User: The target is a restriction endonuclease type IV Mrr domain-containing protein from Thermoprotei.

Target sequence: MPKRRGSRLEDLVASRYRKAGYDVRKHLITDMGEIDVFSRRNRKRFAIEVKSGKQTLTSTDVWKHIRKSRSLRAKPKFIVGPNVKFTSKARSIAKELGVSIMRLKFSRRKGRK

Starting binder: MTPAERRRAAEERTFRQKVRLAAARYNPRIKLTDRLLRLLGSIFVDEDAPRPEGMTRDQFTMEFLSIALELLEGKVEDAEAGRSADDDSDFQ

Predicted starting complex, target first:
């Protein structure tokens, strides 16, 4: 249940959708698990899995998110940091099923002195 | 070919036919590419593929297929309405 990886990226994602006029919920609990970011505006409903750090996501990870998104009648999305990879099969199934994978590339300077 | 390999190949053929029939009944405008059918088959027929705890192979197969068809229907509906398949523009 605890989900702490990607909390800074989750905040960025939530902030950008709110600026675009979406109603946004973080860490939304469903019967199928927790959704990192849920955004809604009119008919647009997105369930967003936010991943950061160095990791590789598999087709199973994509399926699990698809399953969670269904409970909210939301389009599944992945928004990931620069060091997150997907296996070839994970990318292929996401593409074939219309699951958006967006990579944020981010220039974060170290803090000021 | 071993008996296990023959059984697996038969299972993949049966699965692909089930997907084609289910898609045709659900929404005949859903397009099933050979690549998609092979990907789905590899997920459902691969004995080493992890599935949710407590879920039988048949339950996993039926649930995933149902959800996949809903997603594919959404793609068809978006295309027919002229909506962008990529809704990421609102984020960027």
């Amino acid at each position: 249940m605890p989900k702490r990886r990607g909390s800074r990226l989750e905040d960025l994602v939530a902030s950008r959708y709110r600026k675009a006029g979406y109603d946004v919920r973080k860490h939304l609990i469903t019967d199928m698990g927790e959704i990192d970011v849920f955004s809604r505006r009119n008919r647009k409903r997105f369930a967003i899995e936010v991943k950061s750090g160095k990791q590789t996501l598999t087709s199973t990870d994509v399926w699990k998110h698809i399953r969670k998104s269904r409970s909210l009648r939301a389009k599944p999305k992945f928004i990931v940091g620069p060091n997150v990879k997907f296996t070839s099969k994970a990318r292929s199934i996401a593409k074939e099923l219309g699951v958006s994978i967006m990579r944020l590339k981010f220039s974060r300077r170290k803090g000021r002195k | 070919m071993t008996p296990a390999e023959r059984r697996r190949a038969a299972e993949e053929r049966t699965f692909r036919q089930k997907v084609r029939l289910a898609a045709a009944r659900y929404n005949p405008r859903i397009k099933l590419t050979d690549r998609l059918l092979r990907l789905l088959g590899s997920i459902f027929v691969d004995e080493d593929a992890p599935r949710p705890e407590g879920m039988t192979r048949d339950q996993f197969t039926m649930e995933f297929l149902s959800i996949a068809l809903e997603l594919l229907e959404g793609k068809v509906e978006d295309a027919e309405a002229g909506r962008s398949a990529d809704d990421d523009s609102d984020f960027q």

All structures and binding outcomes here are computed rather than measured. What does the binder substitution D87E do?

Reply: Computed binding stays about level, so the starting design remains the reference. This loop residue still rests against target F46, and the longer glutamate adds a salt bridge to target K75, without evident benefit.

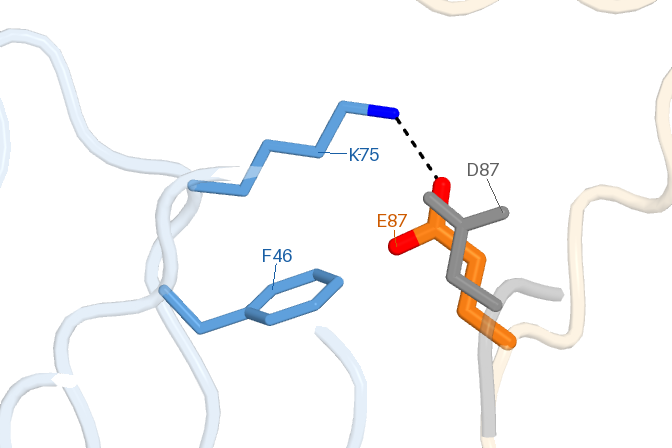
D87E beside target F46 and K75, with the old side chain gray, the new one orange and target residues blue. Only one of the repeated predictions is pictured each time, with dashes for its possible hydrogen bonds; the discussion ignores those that don't recur across predictions.

User: What about E63M, in helix 3?

Reply: It is predicted to weaken binding and is dropped. Methionine still touches target R67 but loses glutamate's salt bridge to it and the contact with target W63. Binder I67 also parts from R67. That arginine seems to prefer a polar partner here.

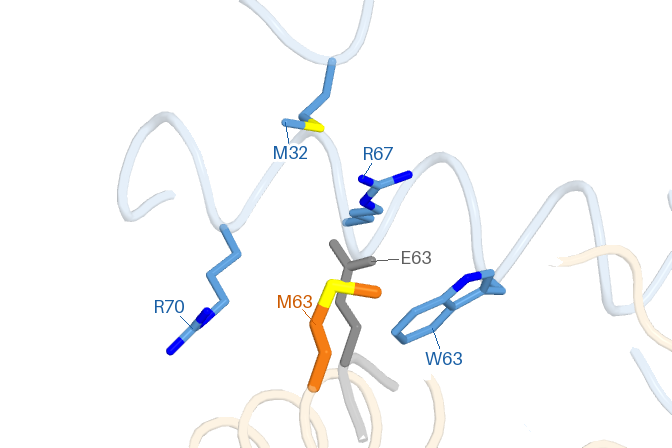
E63M with target M32, W63, R67 and R70.

User: And F64L together with D78N?

Reply: The modelled interface is about as good, and the reference stands. In helix 3, L64 keeps target W63 and trades target L97 for R67, while N78 gives up the salt bridge to target K75. Binder T33 and R35 gain contacts with target E96, perhaps offsetting packing lost at target I66 and I93.

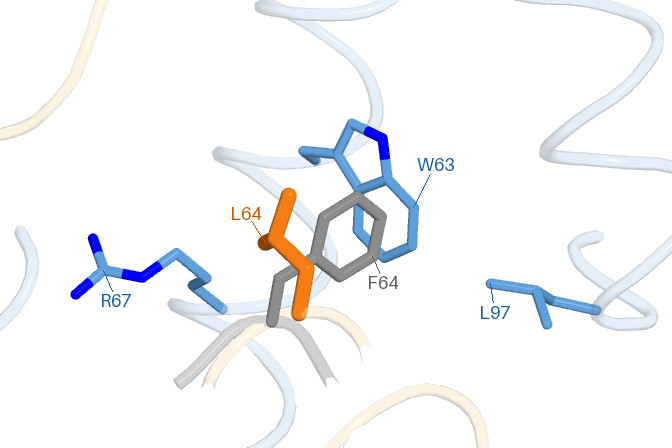
F64L among target W63, R67 and L97.

User: How does the mutant with L36F and E63Q fare?

Reply: Predicted binding hardly moves, so neither is kept. F36, in helix 2, extends its contact from target E96 to L97. Q63 leaves target W63 and replaces the salt bridge to target R67 with a hydrogen bond. A neutral polar partner may suffice there, though F36 could be masking a loss.

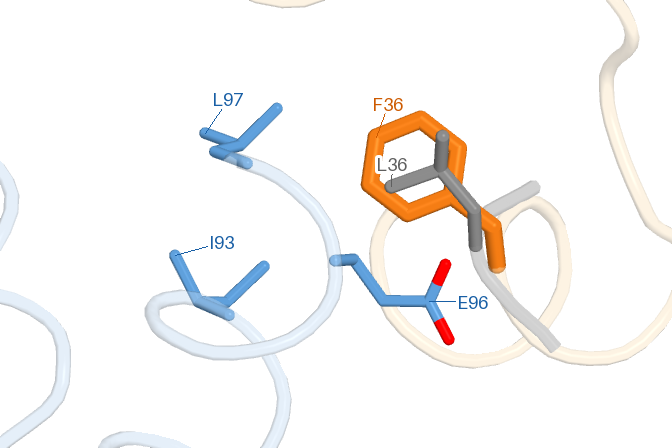
L36F near target I93, E96 and L97.

User: What happens with R35K?

Reply: Computed binding is essentially unchanged, as is the reference. Arginine in helix 2 hydrogen-bonds to target S92, whereas lysine only grazes S92 and E96. Binder I43 picks up a contact with target K89. The hydrogen bond appears dispensable.

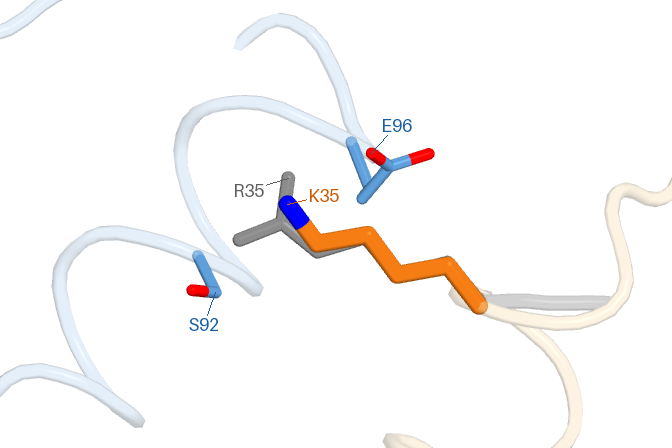
R35K alongside target S92 and E96.

User: And F91M, in the C-terminal loop?

Reply: Little change in binding is predicted, and F91 stays. Its ring nestles among target V13, R16, Y17, I79, M102 and L104. Methionine loses L104 but keeps the rest, and its backbone hydrogen-bonds to R16. This largely hydrophobic patch apparently accepts a flexible nonpolar side chain too.

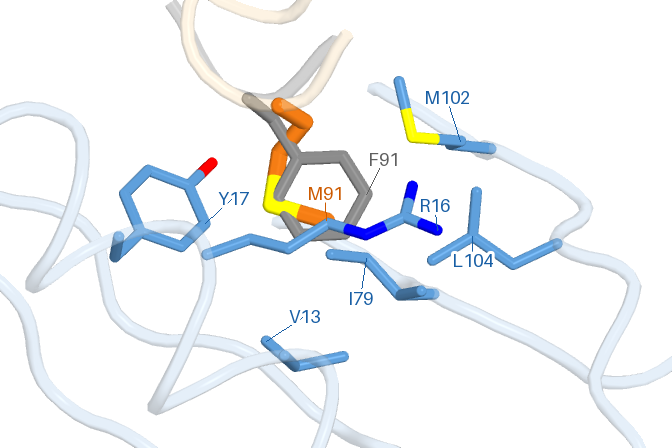
F91M amid target V13, R16, Y17, I79, M102 and L104.

User: What does K75Y do in the binder's helix 3?

Reply: Computed binding goes down sharply, and the mutant is discarded. Lysine hydrogen-bonds to the backbone of target E96 and lies against L97 and G98, at the end of a target helix. A rigid ring may fit poorly there, but the mutant cannot be placed reliably, so its contacts are unknown.

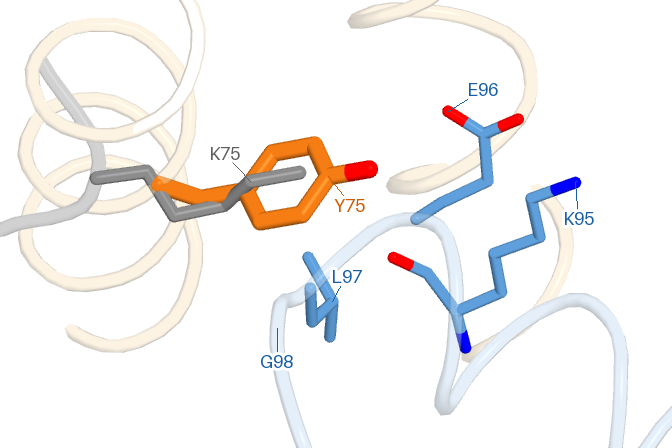
K75Y overlaid on the earlier design's pose, with target K95, E96, L97 and G98.

User: What about K75R with D78L?

Reply: The modelled interface deteriorates, so neither carries forward. R75 keeps lysine's contacts and adds a hydrogen bond to the backbone of target K95. L78 loses the salt bridge to target K75, but so did N78 without an overall penalty. The contacts do not explain the decline, and either substitution could be responsible.

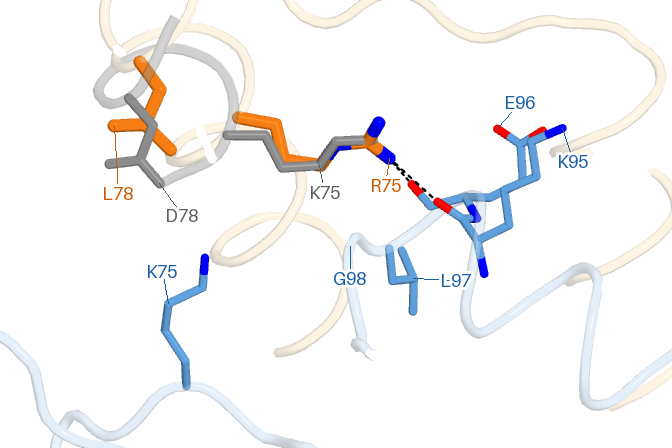
Binder K75R and D78L with target K75, K95, E96, L97 and G98.

User: How about L39M plus I67M?

Reply: Computed binding holds steady, leaving the reference in place. M39, in helix 2, retains target S92 and I93 and also reaches E96. M67, in helix 3, meets target W63, I66, R67 and R70 just as isoleucine does. Both seem to do the same nonpolar job as before.

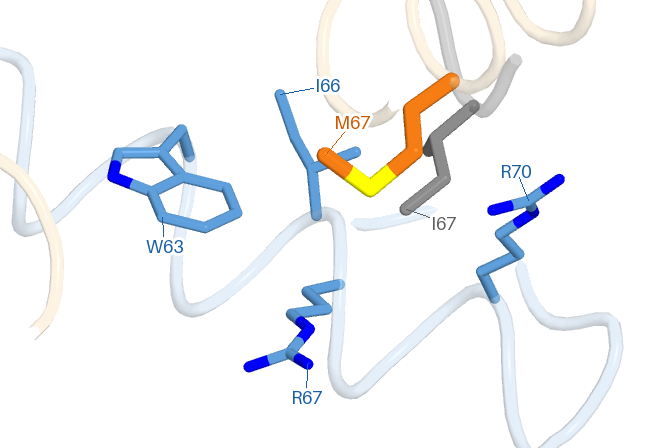
I67M against target W63, I66, R67 and R70.

User: What does E47Q do?

Reply: It is predicted to boost binding greatly, and this mutant becomes the reference. Glutamate at this helix 2 position has no lasting contact with the target. Glutamine hydrogen-bonds to target T60 and sits against T60 and W63, plausibly because a neutral amide is easier to bury than a charge. Binder D46 also gains a salt bridge to target K89, although binder R8 brings a like charge near that lysine.

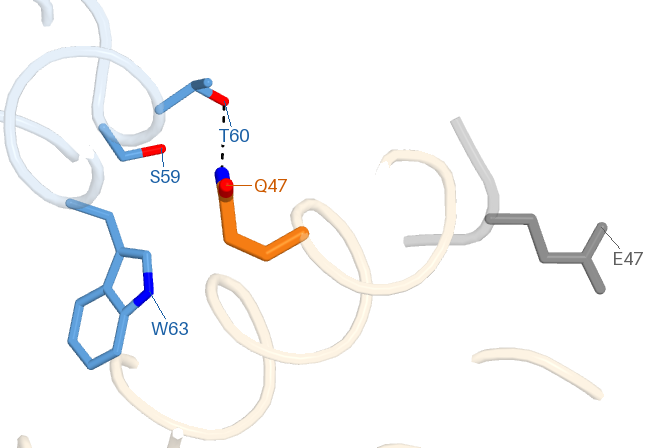
E47Q with target S59, T60 and W63, the old binder superimposed on the new pose.

User: On that background, what about I67M alone?

Reply: The prediction shows no real shift in binding, so I67 stays. Isoleucine now touches target W63, R67 and R70, and methionine adds I66. Either hydrophobic side chain seems adequate.

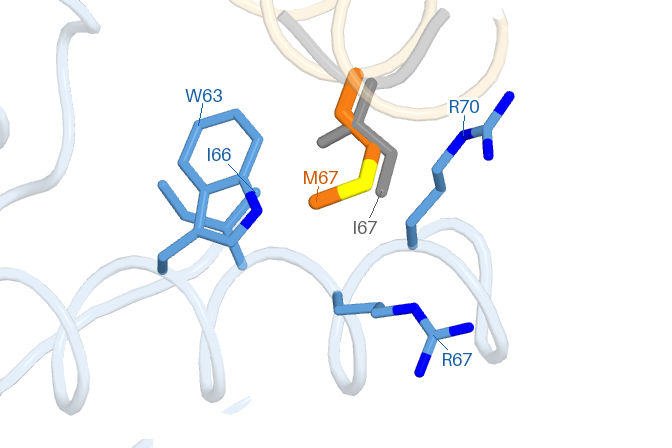
I67M and the surrounding target W63, I66, R67 and R70.

User: And E63Y combined with F64D?

Reply: The pair is predicted to diminish binding severely and is rejected. Y63 loses the salt bridge to target R67 and only brushes R67 and R70. D64 takes over that bridge, but puts a charge against target W63 where a ring was, which is probably costly. Binder Q47 also loses its hydrogen bond to target T60, and binder D46 its bridge to target K89. Neither substitution can be singled out.

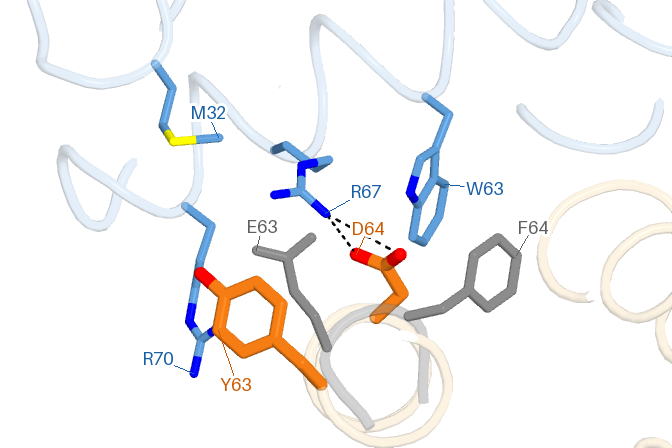
E63Y and F64D with target M32, W63, R67 and R70.

User: How does E63D compare?

Reply: Computed binding is much the same, and E63 is retained. Aspartate keeps the salt bridge to target R67 and adds one to R70. Elsewhere, binder A85 meets target G98, while binder K75 loses its packing against target L97 and G98, so gains and losses may cancel.

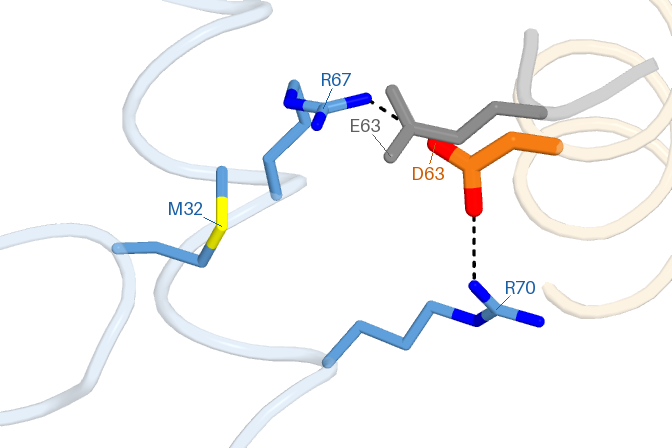
E63D near target M32, R67 and R70.

User: What about I43L with V45A, both in helix 2?

Reply: The modelled interface is neither clearly better nor worse, so the reference holds. L43 adds target W63 to isoleucine's contacts with S59 and I93. Position 45 makes no stable target contact either way, and binder D88 loses its hydrogen bond to target S100.

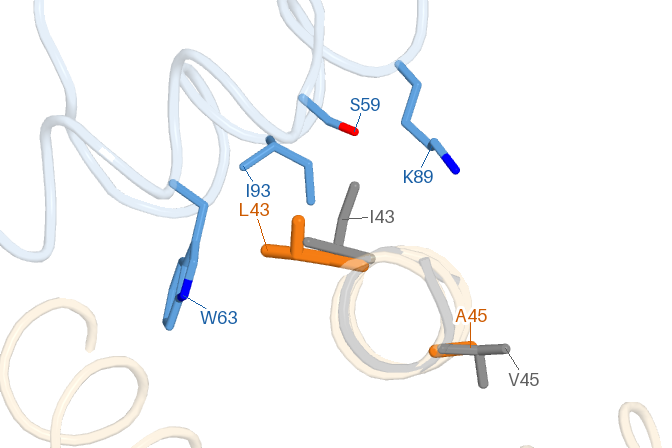
I43L and V45A with target S59, W63, K89 and I93.

User: And I43L with E70I?

Reply: Computed binding goes up, and both substitutions join the reference. L43 again reaches target W63. In helix 3, I70 exchanges a salt bridge with target R70 for packing, presumably against the arginine's nonpolar stem. Since I43L brought no gain alongside V45A, E70I may matter more, but it is not tested alone.

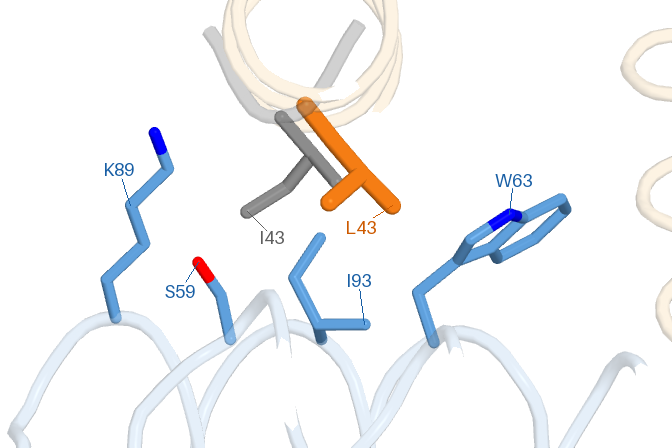
I43L beside target S59, W63, K89 and I93.

User: What do Q47H and A68F do together?

Reply: They are predicted to weaken binding and are not adopted. H47 preserves glutamine's hydrogen bond to target T60 and its contacts with T60 and W63. In helix 3, F68 presses against target W63 and L97, which alanine scarcely reaches, and the backbone of binder A85 gains a hydrogen bond to target S100. These contacts leave the loss unexplained.

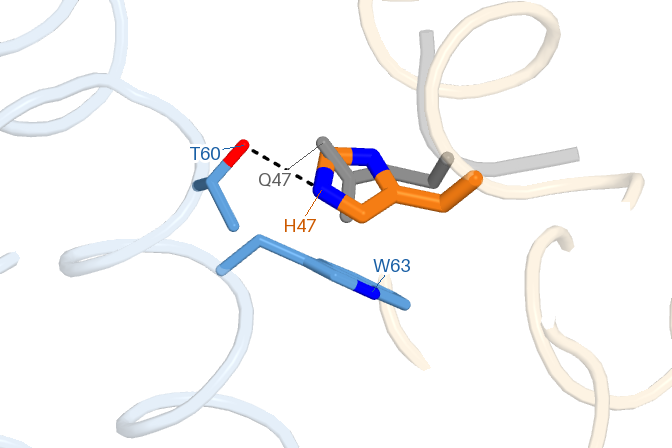
Q47H next to target T60 and W63.

User: Which design comes out best overall?

Reply: The one carrying I43L, E47Q and E70I. Its computed binding is far above the starting design's, and its interface is predicted with confidence.

Final binder: MTPAERRRAAEERTFRQKVRLAAARYNPRIKLTDRLLRLLGSLFVDQDAPRPEGMTRDQFTMEFLSIALILLEGKVEDAEAGRSADDDSDFQ

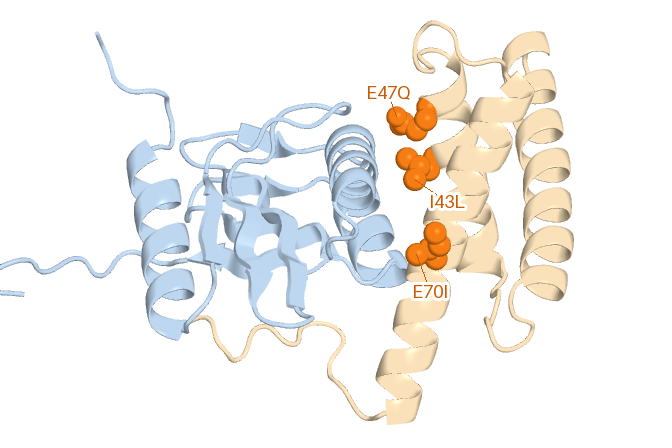
The whole final complex, with the target pale blue, the binder pale orange and side chains that differ from the start as orange spheres.

User: What does this target want from a binder?

Reply: The predictions favor hydrophobic side chains at binder positions 39, 43, 64, 67, 71 and 72, covering the target's helical face around W63, I66, I93 and L97. The clearest gain comes from neutral glutamine at 47, against target T60 and W63. Isoleucine at 70 is favored in combination with leucine at 43.

Around that core, the models pair binder D46 with target K89 and prefer an acid or amide at 63 facing target R67. Binder lysine 75 suits the target backbone near E96. In the binder's tail, D90 bridges to target R41 and K44, while phenylalanine or methionine at 91 covers the patch around target Y17, I79 and M102.

The predictions argue against methionine at 63, tyrosine at 75, and the pairs E63Y with F64D, K75R with D78L, and Q47H with A68F. Extra contacts alone are a poor guide, since added salt bridges or packing often leave computed binding no better.